Tuning a nanobody against a DUF4399 domain

Our target was a DUF4399 domain-containing protein from Nitrospinota, and the sequence used may be just one domain of it. The site was a patch of strands and loops that mixed hydrophobic, polar and charged side chains, and the binder was a nanobody of 113 residues.

The target sequence: MEPKVTITEPANKAKIFSPVKVCMEVGGITVEPAKKGVNPGKGHHHILFSSLPVDLSQPIGKAEIHMGGGSACQTFELDPSRHVIIALFADGKHIPIKPIVTDRVMITVK

The starting nanobody: EVQLVESGGGVVQPGGSLRLSCVASRIPISLFSMAWYRQTPGNQRDWLATITVLDFISYADSVKGRFTVSRDNAKNTVYLQMNSLRPEDTALYYCRDSNHGYWGQGTLVTVSS

Folding the sequences together gives this model.
Amino acid sequence: MEPKVTITEPANKAKIFSPVKVCMEVGGITVEPAKKGVNPGKGHHHILFSSLPVDLSQPIGKAEIHMGGGSACQTFELDPSRHVIIALFADGKHIPIKPIVTDRVMITVK
Amino acid sequence: EVQLVESGGGVVQPGGSLRLSCVASRIPISLFSMAWYRQTPGNQRDWLATITVLDFISYADSVKGRFTVSRDNAKNTVYLQMNSLRPEDTALYYCRDSNHGYWGQGTLVTVSS
């Protein structure tokens, strides 16, 4: 199975009120806590509200959302606007898995 | 942790202008969606404007055309330019970091004759 991440919630193009629950599911890879280290085919979720990192060889910046405990969902109190939400899967050292495992939705928060 | 500090509040006559600043520390604002709110005593904070990481900008109807949000990533600062001020704009003004849910302490704006 080819590695995949999917944002299952919210739906792309959703028009919703805050709070916004963001949930991801995976295929062909396994979610585990960052403390388990770097293990092939395993990692944890990251959420970005900007763009994908320019340099995928580097750890995802500490200011981005790291779901290092191995959770699949996190809730945000987003302010009214259009928002892009990017899921990016990375190993225990926060380095994106290659080939890139990512998904993206755009929503409007009312 | 992110720290947000608002400034630029003061007393101004109706029809006047003020520019509020929100300086962020510890991480660059290029990673934040930032918003402005205001609050009068006894009321909930009212949303005014949002500027996202990707520069999508939204305004509440009550301030559209009068207020402009912008940012200067080099100064790590978000601005709220407030024009054509009215007595009902008197409030405590807060900036907010959507990513982490942090609020500043606020800066007071009084619009009075």

Residues were numbered sequentially along each chain, not by an antibody scheme. Every structure here was modelled, and every gain or loss of binding was computed rather than measured.

In the starting model, the nanobody gathered A35, Y37, T50, R96 and S98 around the target's D79. Its CDR2 lay along the target's S81, R82 and V84, while I27 in CDR1 rested on target A63 and N99 in CDR3 on target F49. Each mutant was built on the running best and compared with it.

We begin with S33I in CDR1, which left predicted affinity about the same. The serine had only grazed the target's H83, whereas isoleucine packed against both H83 and F49. A hydrophobic side chain evidently fitted there, but brought no clear benefit and was not kept.

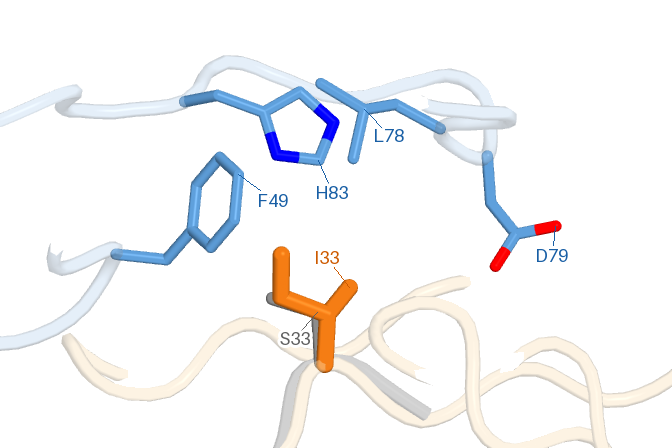
S33I with target F49, L78, D79 and H83, showing the old side chain in gray, the new one in orange and target residues in blue. Here and below, any dashes link polar atoms that lie close in one sampled model; only those that persist from model to model count as bonds in the text.

With S58M in CDR2, computed binding went down sharply. The serine had packed on the target's S81 and hydrogen-bonded to it, while the mutant could not be placed reliably. Methionine has no hydroxyl, so it may have been a poor partner for this polar spot.

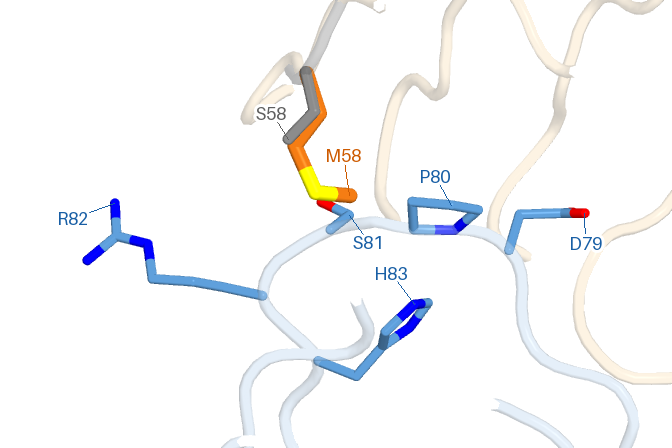
S58M laid onto the earlier design's pose, near target P80, S81 and R82.

F56G, also in CDR2, ranked lower. The phenylalanine had lain against the target's R82, and with glycine the binding arrangement became uncertain. Aromatic rings pair well with arginine, and removing this one probably cost useful surface while loosening the loop.

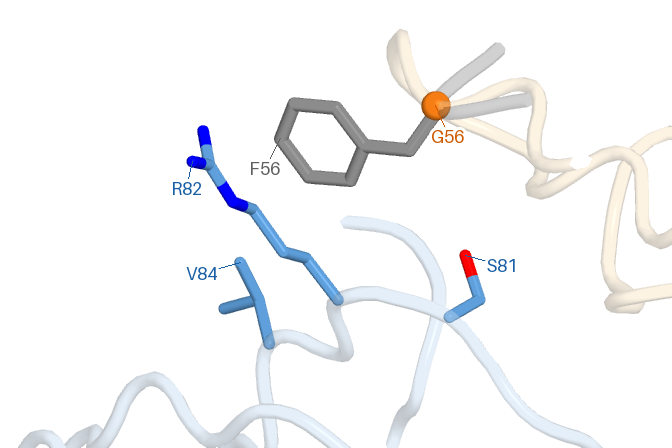
F56G beside target S81, R82 and V84.

Back at nanobody position 33, S33M was predicted to diminish binding greatly. The serine's faint contact with target H83 gave way to a model with no dependable placement. Since isoleucine had been tolerated, the trouble was perhaps methionine's longer, more flexible shape.

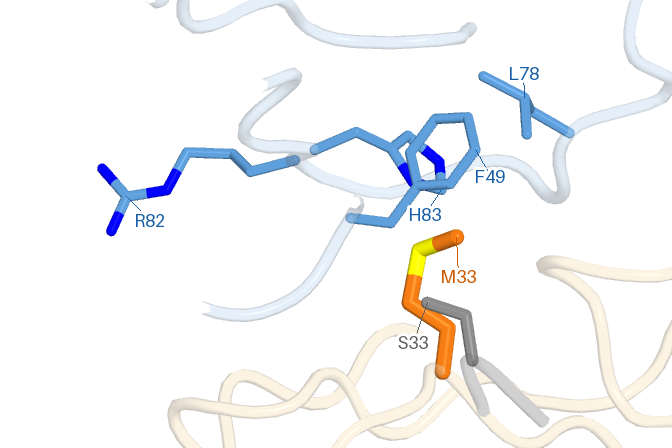
S33M beside target F49, L78, R82 and H83.

For S98D in CDR3, the predicted effect was strongly negative. The serine had hydrogen-bonded to the target's D79, and no trustworthy complex emerged with aspartate. Replacing a hydrogen-bond donor with a negative charge, right beside another negative charge, plausibly turned attraction into repulsion.

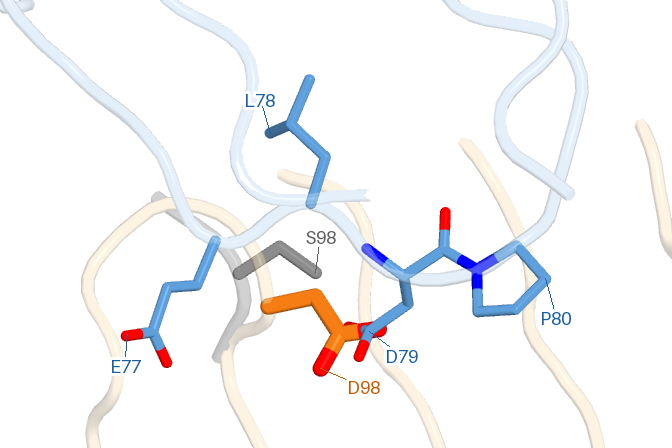
S98D laid onto the earlier design's pose, near target E77 and D79.

T52A in CDR2 made little difference to computed binding. Threonine had brushed the target's S81, R82 and H83, and alanine still brushed S81 and R82. Elsewhere, the nanobody's P28 gained packing on target A63, while its T50, L54 and S58 lost some. The threonine seemed to contribute little, and the running best stood.

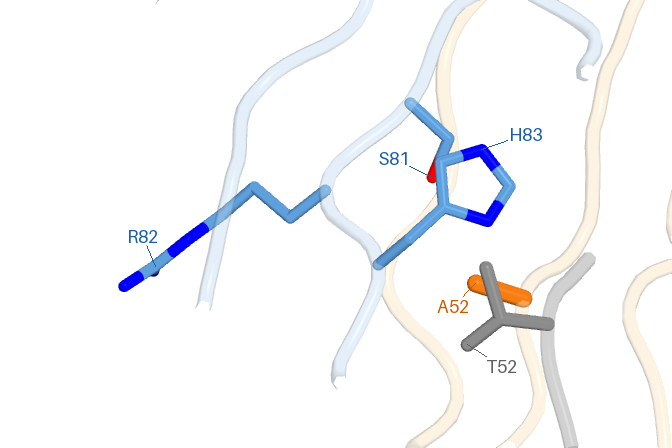
T52A beside target S81, R82 and H83.

The S58R mutant ranked about level with the running best. Arginine gave up the serine's hydrogen bond to target S81, but packed on P80 and S81 and bonded to the backbone of V109. Length alone therefore could not explain the methionine result. More likely, this position liked a polar group able to find a partner. The serine stayed.

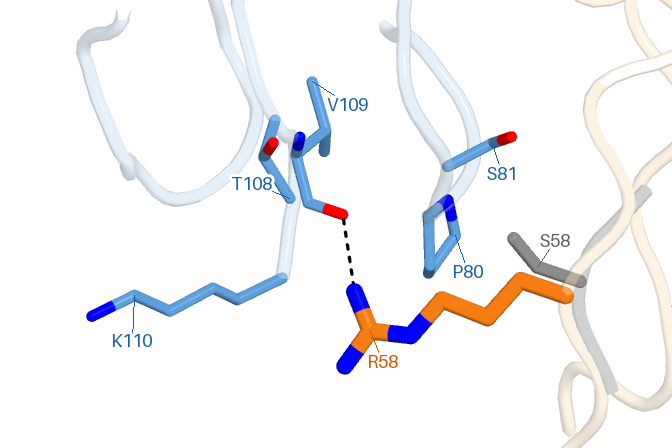
S58R with target P80, S81 and V109.

Next came a pair, L31R in CDR1 and T50Q in CDR2, and predicted affinity was much lower. L31 had been only lightly in touch with the target's A63 and E64, whereas T50 had packed on D79 and S81 and hydrogen-bonded to the P80 backbone. The mutant found no convincing fit. Glutamine may have crowded that spot, but the two substitutions could not be judged separately.

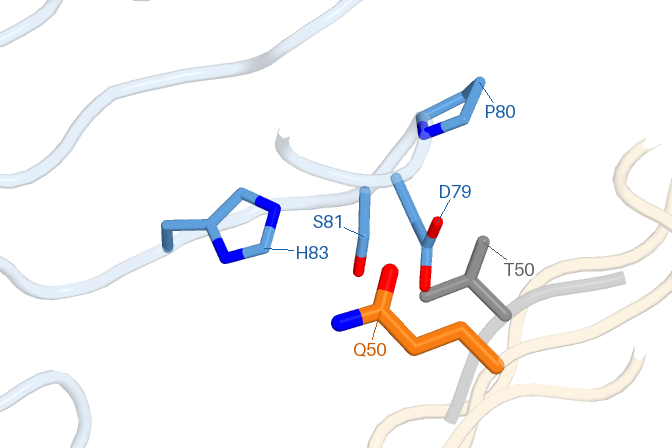
T50Q among target D79, P80, S81 and H83.

I27W in CDR1 was predicted to boost binding greatly. Both isoleucine and tryptophan packed on the target's A63, so the contact partner did not change. The broad ring may have covered that small hydrophobic side chain more fully, though the contacts alone did not account for so large a gain. This mutant became the running best, and W27 was carried forward.

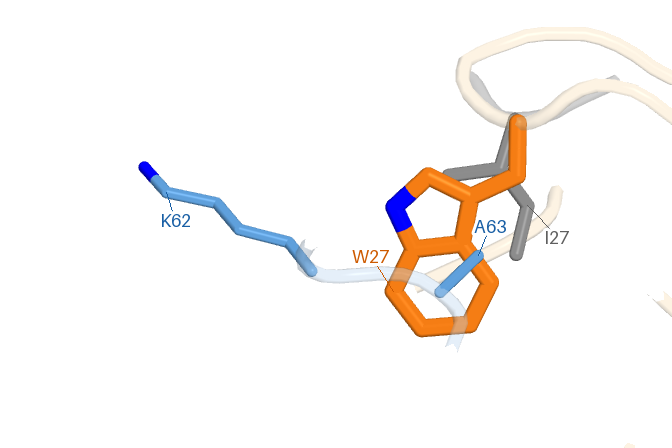
I27W beside target K62 and A63.

Combining T50P with R96G sent computed binding far down. Besides the contacts of T50, this put at stake those of R96 in CDR3, a salt bridge to target D79 and a hydrogen bond to the E77 backbone. The model no longer settled on a clear arrangement. Neither new side chain could donate a hydrogen bond, and either substitution might have been responsible.

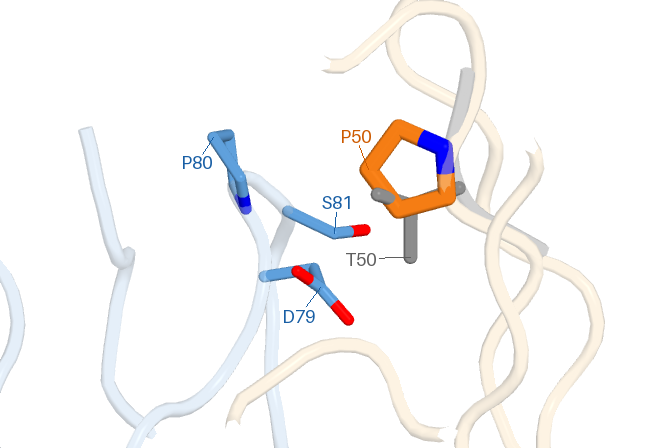
T50P laid onto the earlier design's pose, near target D79, P80 and S81.

R96Y on its own ranked far lower. The arginine's links to target E77 and D79 were replaced by an unreliable fit. Tyrosine offered bulk and a hydroxyl but no positive charge, which suggested that the salt bridge mattered.

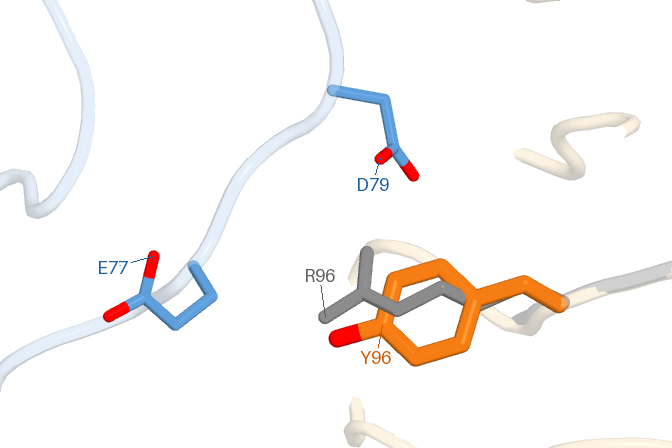
R96Y laid onto the earlier design's pose, near target E77 and D79.

The predicted effect of R96E was also strongly negative. Again no credible complex formed, and this time a carboxylate would have faced the acidic E77 and D79 that arginine had engaged. All the replacements at position 96 had removed the positive charge, the simplest reading of their shared outcome.

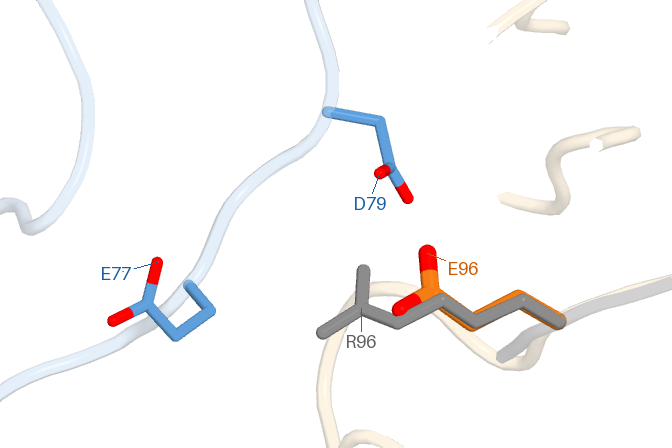
R96E laid onto the earlier design's pose, near target E77 and D79.

With I57P in CDR2, predicted affinity was lower. Isoleucine had scarcely reached the target's S81, and proline made no lasting contact. The nanobody's F32 gained packing on target A63, but L31 lost its hold on A63, T50 its packing on D79, and L54 its contact with V84. Proline restricts the backbone, so it may have displaced neighbours that did more of the work.

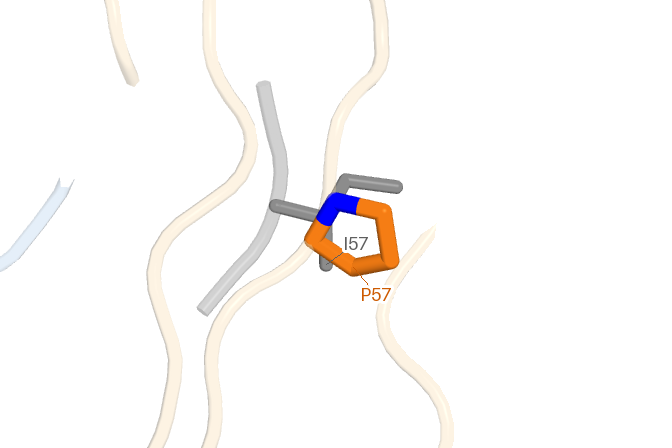
I57P, with no target residue close enough to be drawn.

S33I then returned together with N99V in CDR3, and computed binding went up. I33 again packed on the target's F49 and H83. Where asparagine had met only F49, valine met F49, I65 and F76, a hydrophobic cluster well suited to a small nonpolar side chain. The earlier neutral result for S33I hinted that valine mattered, but N99V was never tested alone, and the two may have cooperated. Both entered the running best.

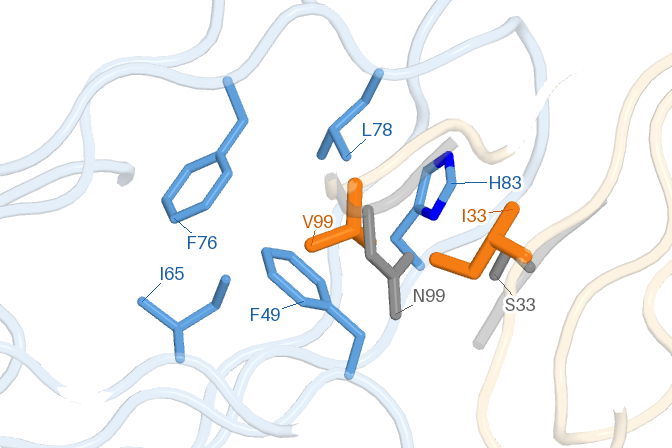
N99V and S33I with target F49, I65, F76, L78 and H83.

F32L in CDR1 ranked higher. Phenylalanine had only skimmed the target's A63, and leucine had no consistent target contact, although the nanobody's framework residue W47 gained packing on D79. The contacts offered no direct explanation, but a smaller side chain may have let the loop sit more comfortably. L32 joined the running best.

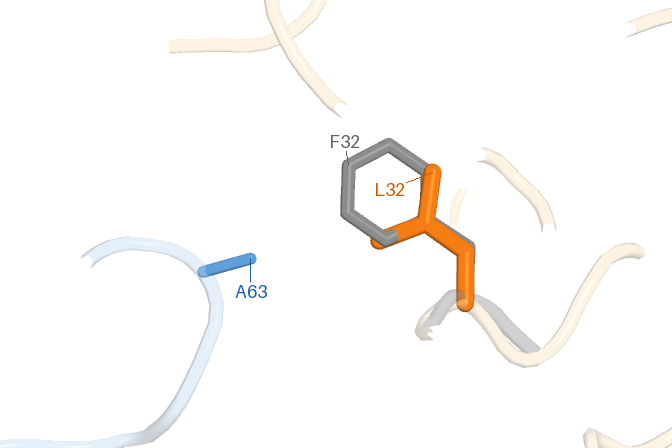
F32L beside target A63.

V99Y was predicted to diminish binding substantially. Tyrosine kept the valine's contacts with target F49 and I65 and added a hydrogen bond to the A63 backbone, but it lost F76, and the nanobody's W47 lost its packing on D79. The ring was probably too large to nestle into the cluster, and the new bond did not compensate.

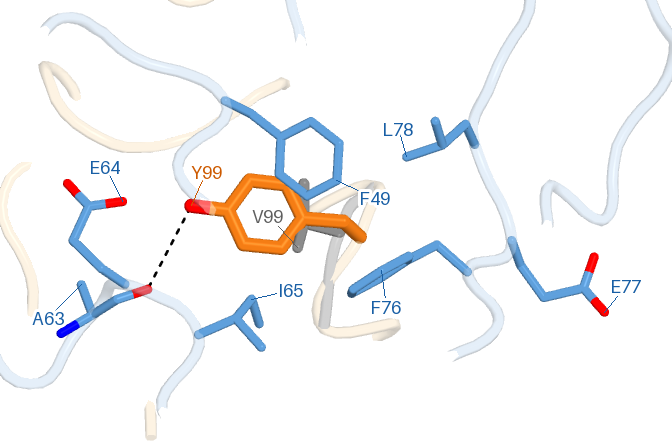
V99Y with target F49, A63, I65 and F76.

When T52I and V99L were made together, predicted affinity was far lower. T52 had sat at the edge of target S81, R82 and H83, and V99 against F49, I65 and F76, but the mutant's placement was doubtful. Both substitutions added bulk. Crowding at position 99 would agree with the tyrosine result, although the isoleucine could equally have been to blame.

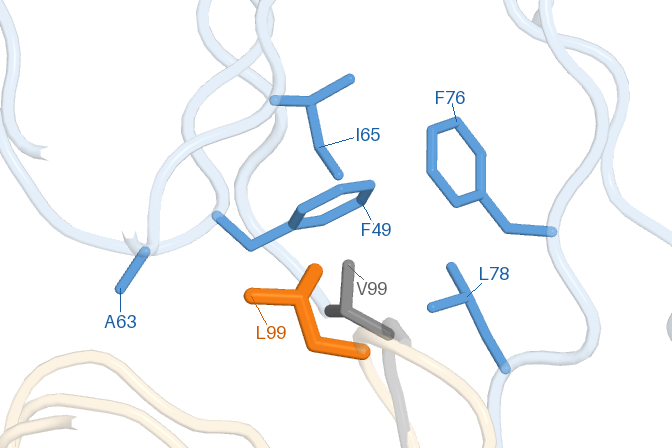
V99L laid onto the earlier design's pose, near target F49, I65 and F76.

T50S, the removal of a single methyl group, ranked far lower. Serine hydrogen-bonded to target D79, but lost the threonine's packing on D79 and S81 and its bond to the P80 backbone. Packing also disappeared between the nanobody's I33 and target H83, A35 and D79, and L54 and V84. The methyl probably both filled space and oriented the hydroxyl.

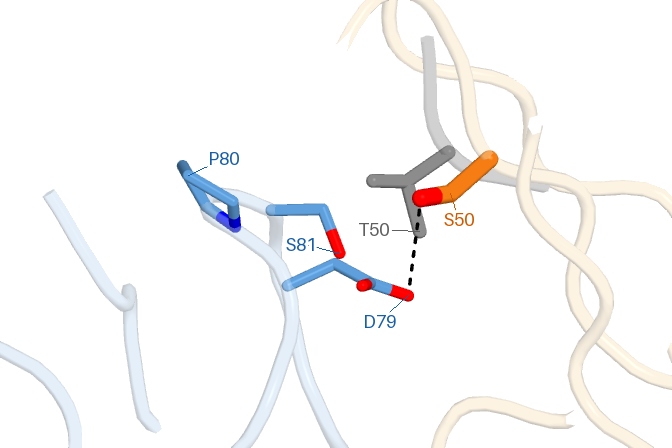
T50S beside target D79, P80 and S81.

The best design overall therefore carried I27W, F32L, S33I and N99V. It ranked far higher than the starting nanobody, and its interface was predicted with confidence.

Its sequence: EVQLVESGGGVVQPGGSLRLSCVASRWPISLLIMAWYRQTPGNQRDWLATITVLDFISYADSVKGRFTVSRDNAKNTVYLQMNSLRPEDTALYYCRDSVHGYWGQGTLVTVSS

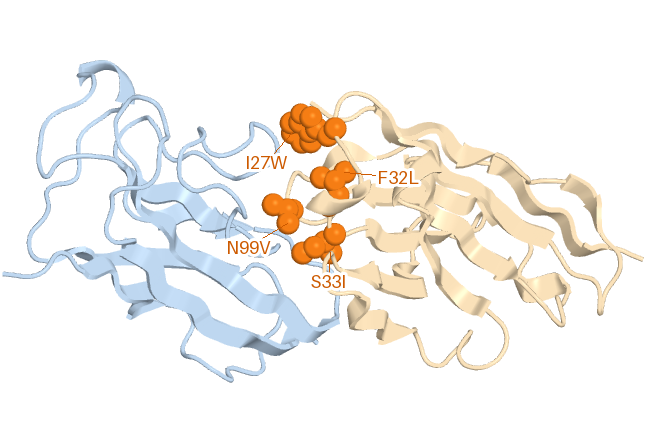
The final complex, with the target in pale blue, the nanobody in pale orange and the side chains that differ from the start as orange spheres.

So what did this target want from a binder? Around its D79, the predictions favored a positive arginine at nanobody position 96, a small hydrogen-bond donor at 98 and threonine's particular shape at 50, with Y37 adding a hydrogen bond that was never tested. They favored keeping the aromatic F56 against target R82, and a polar residue at 58 near S81. On the hydrophobic side, they favored tryptophan at 27 over target A63 and a compact valine at 99 against F49, I65 and F76, accompanied by isoleucine at 33, with leucine preferred to phenylalanine just off the interface at 32. They argued against acidic side chains near D79, methionine at 33 or 58, proline at 57 and a bulky ring at 99.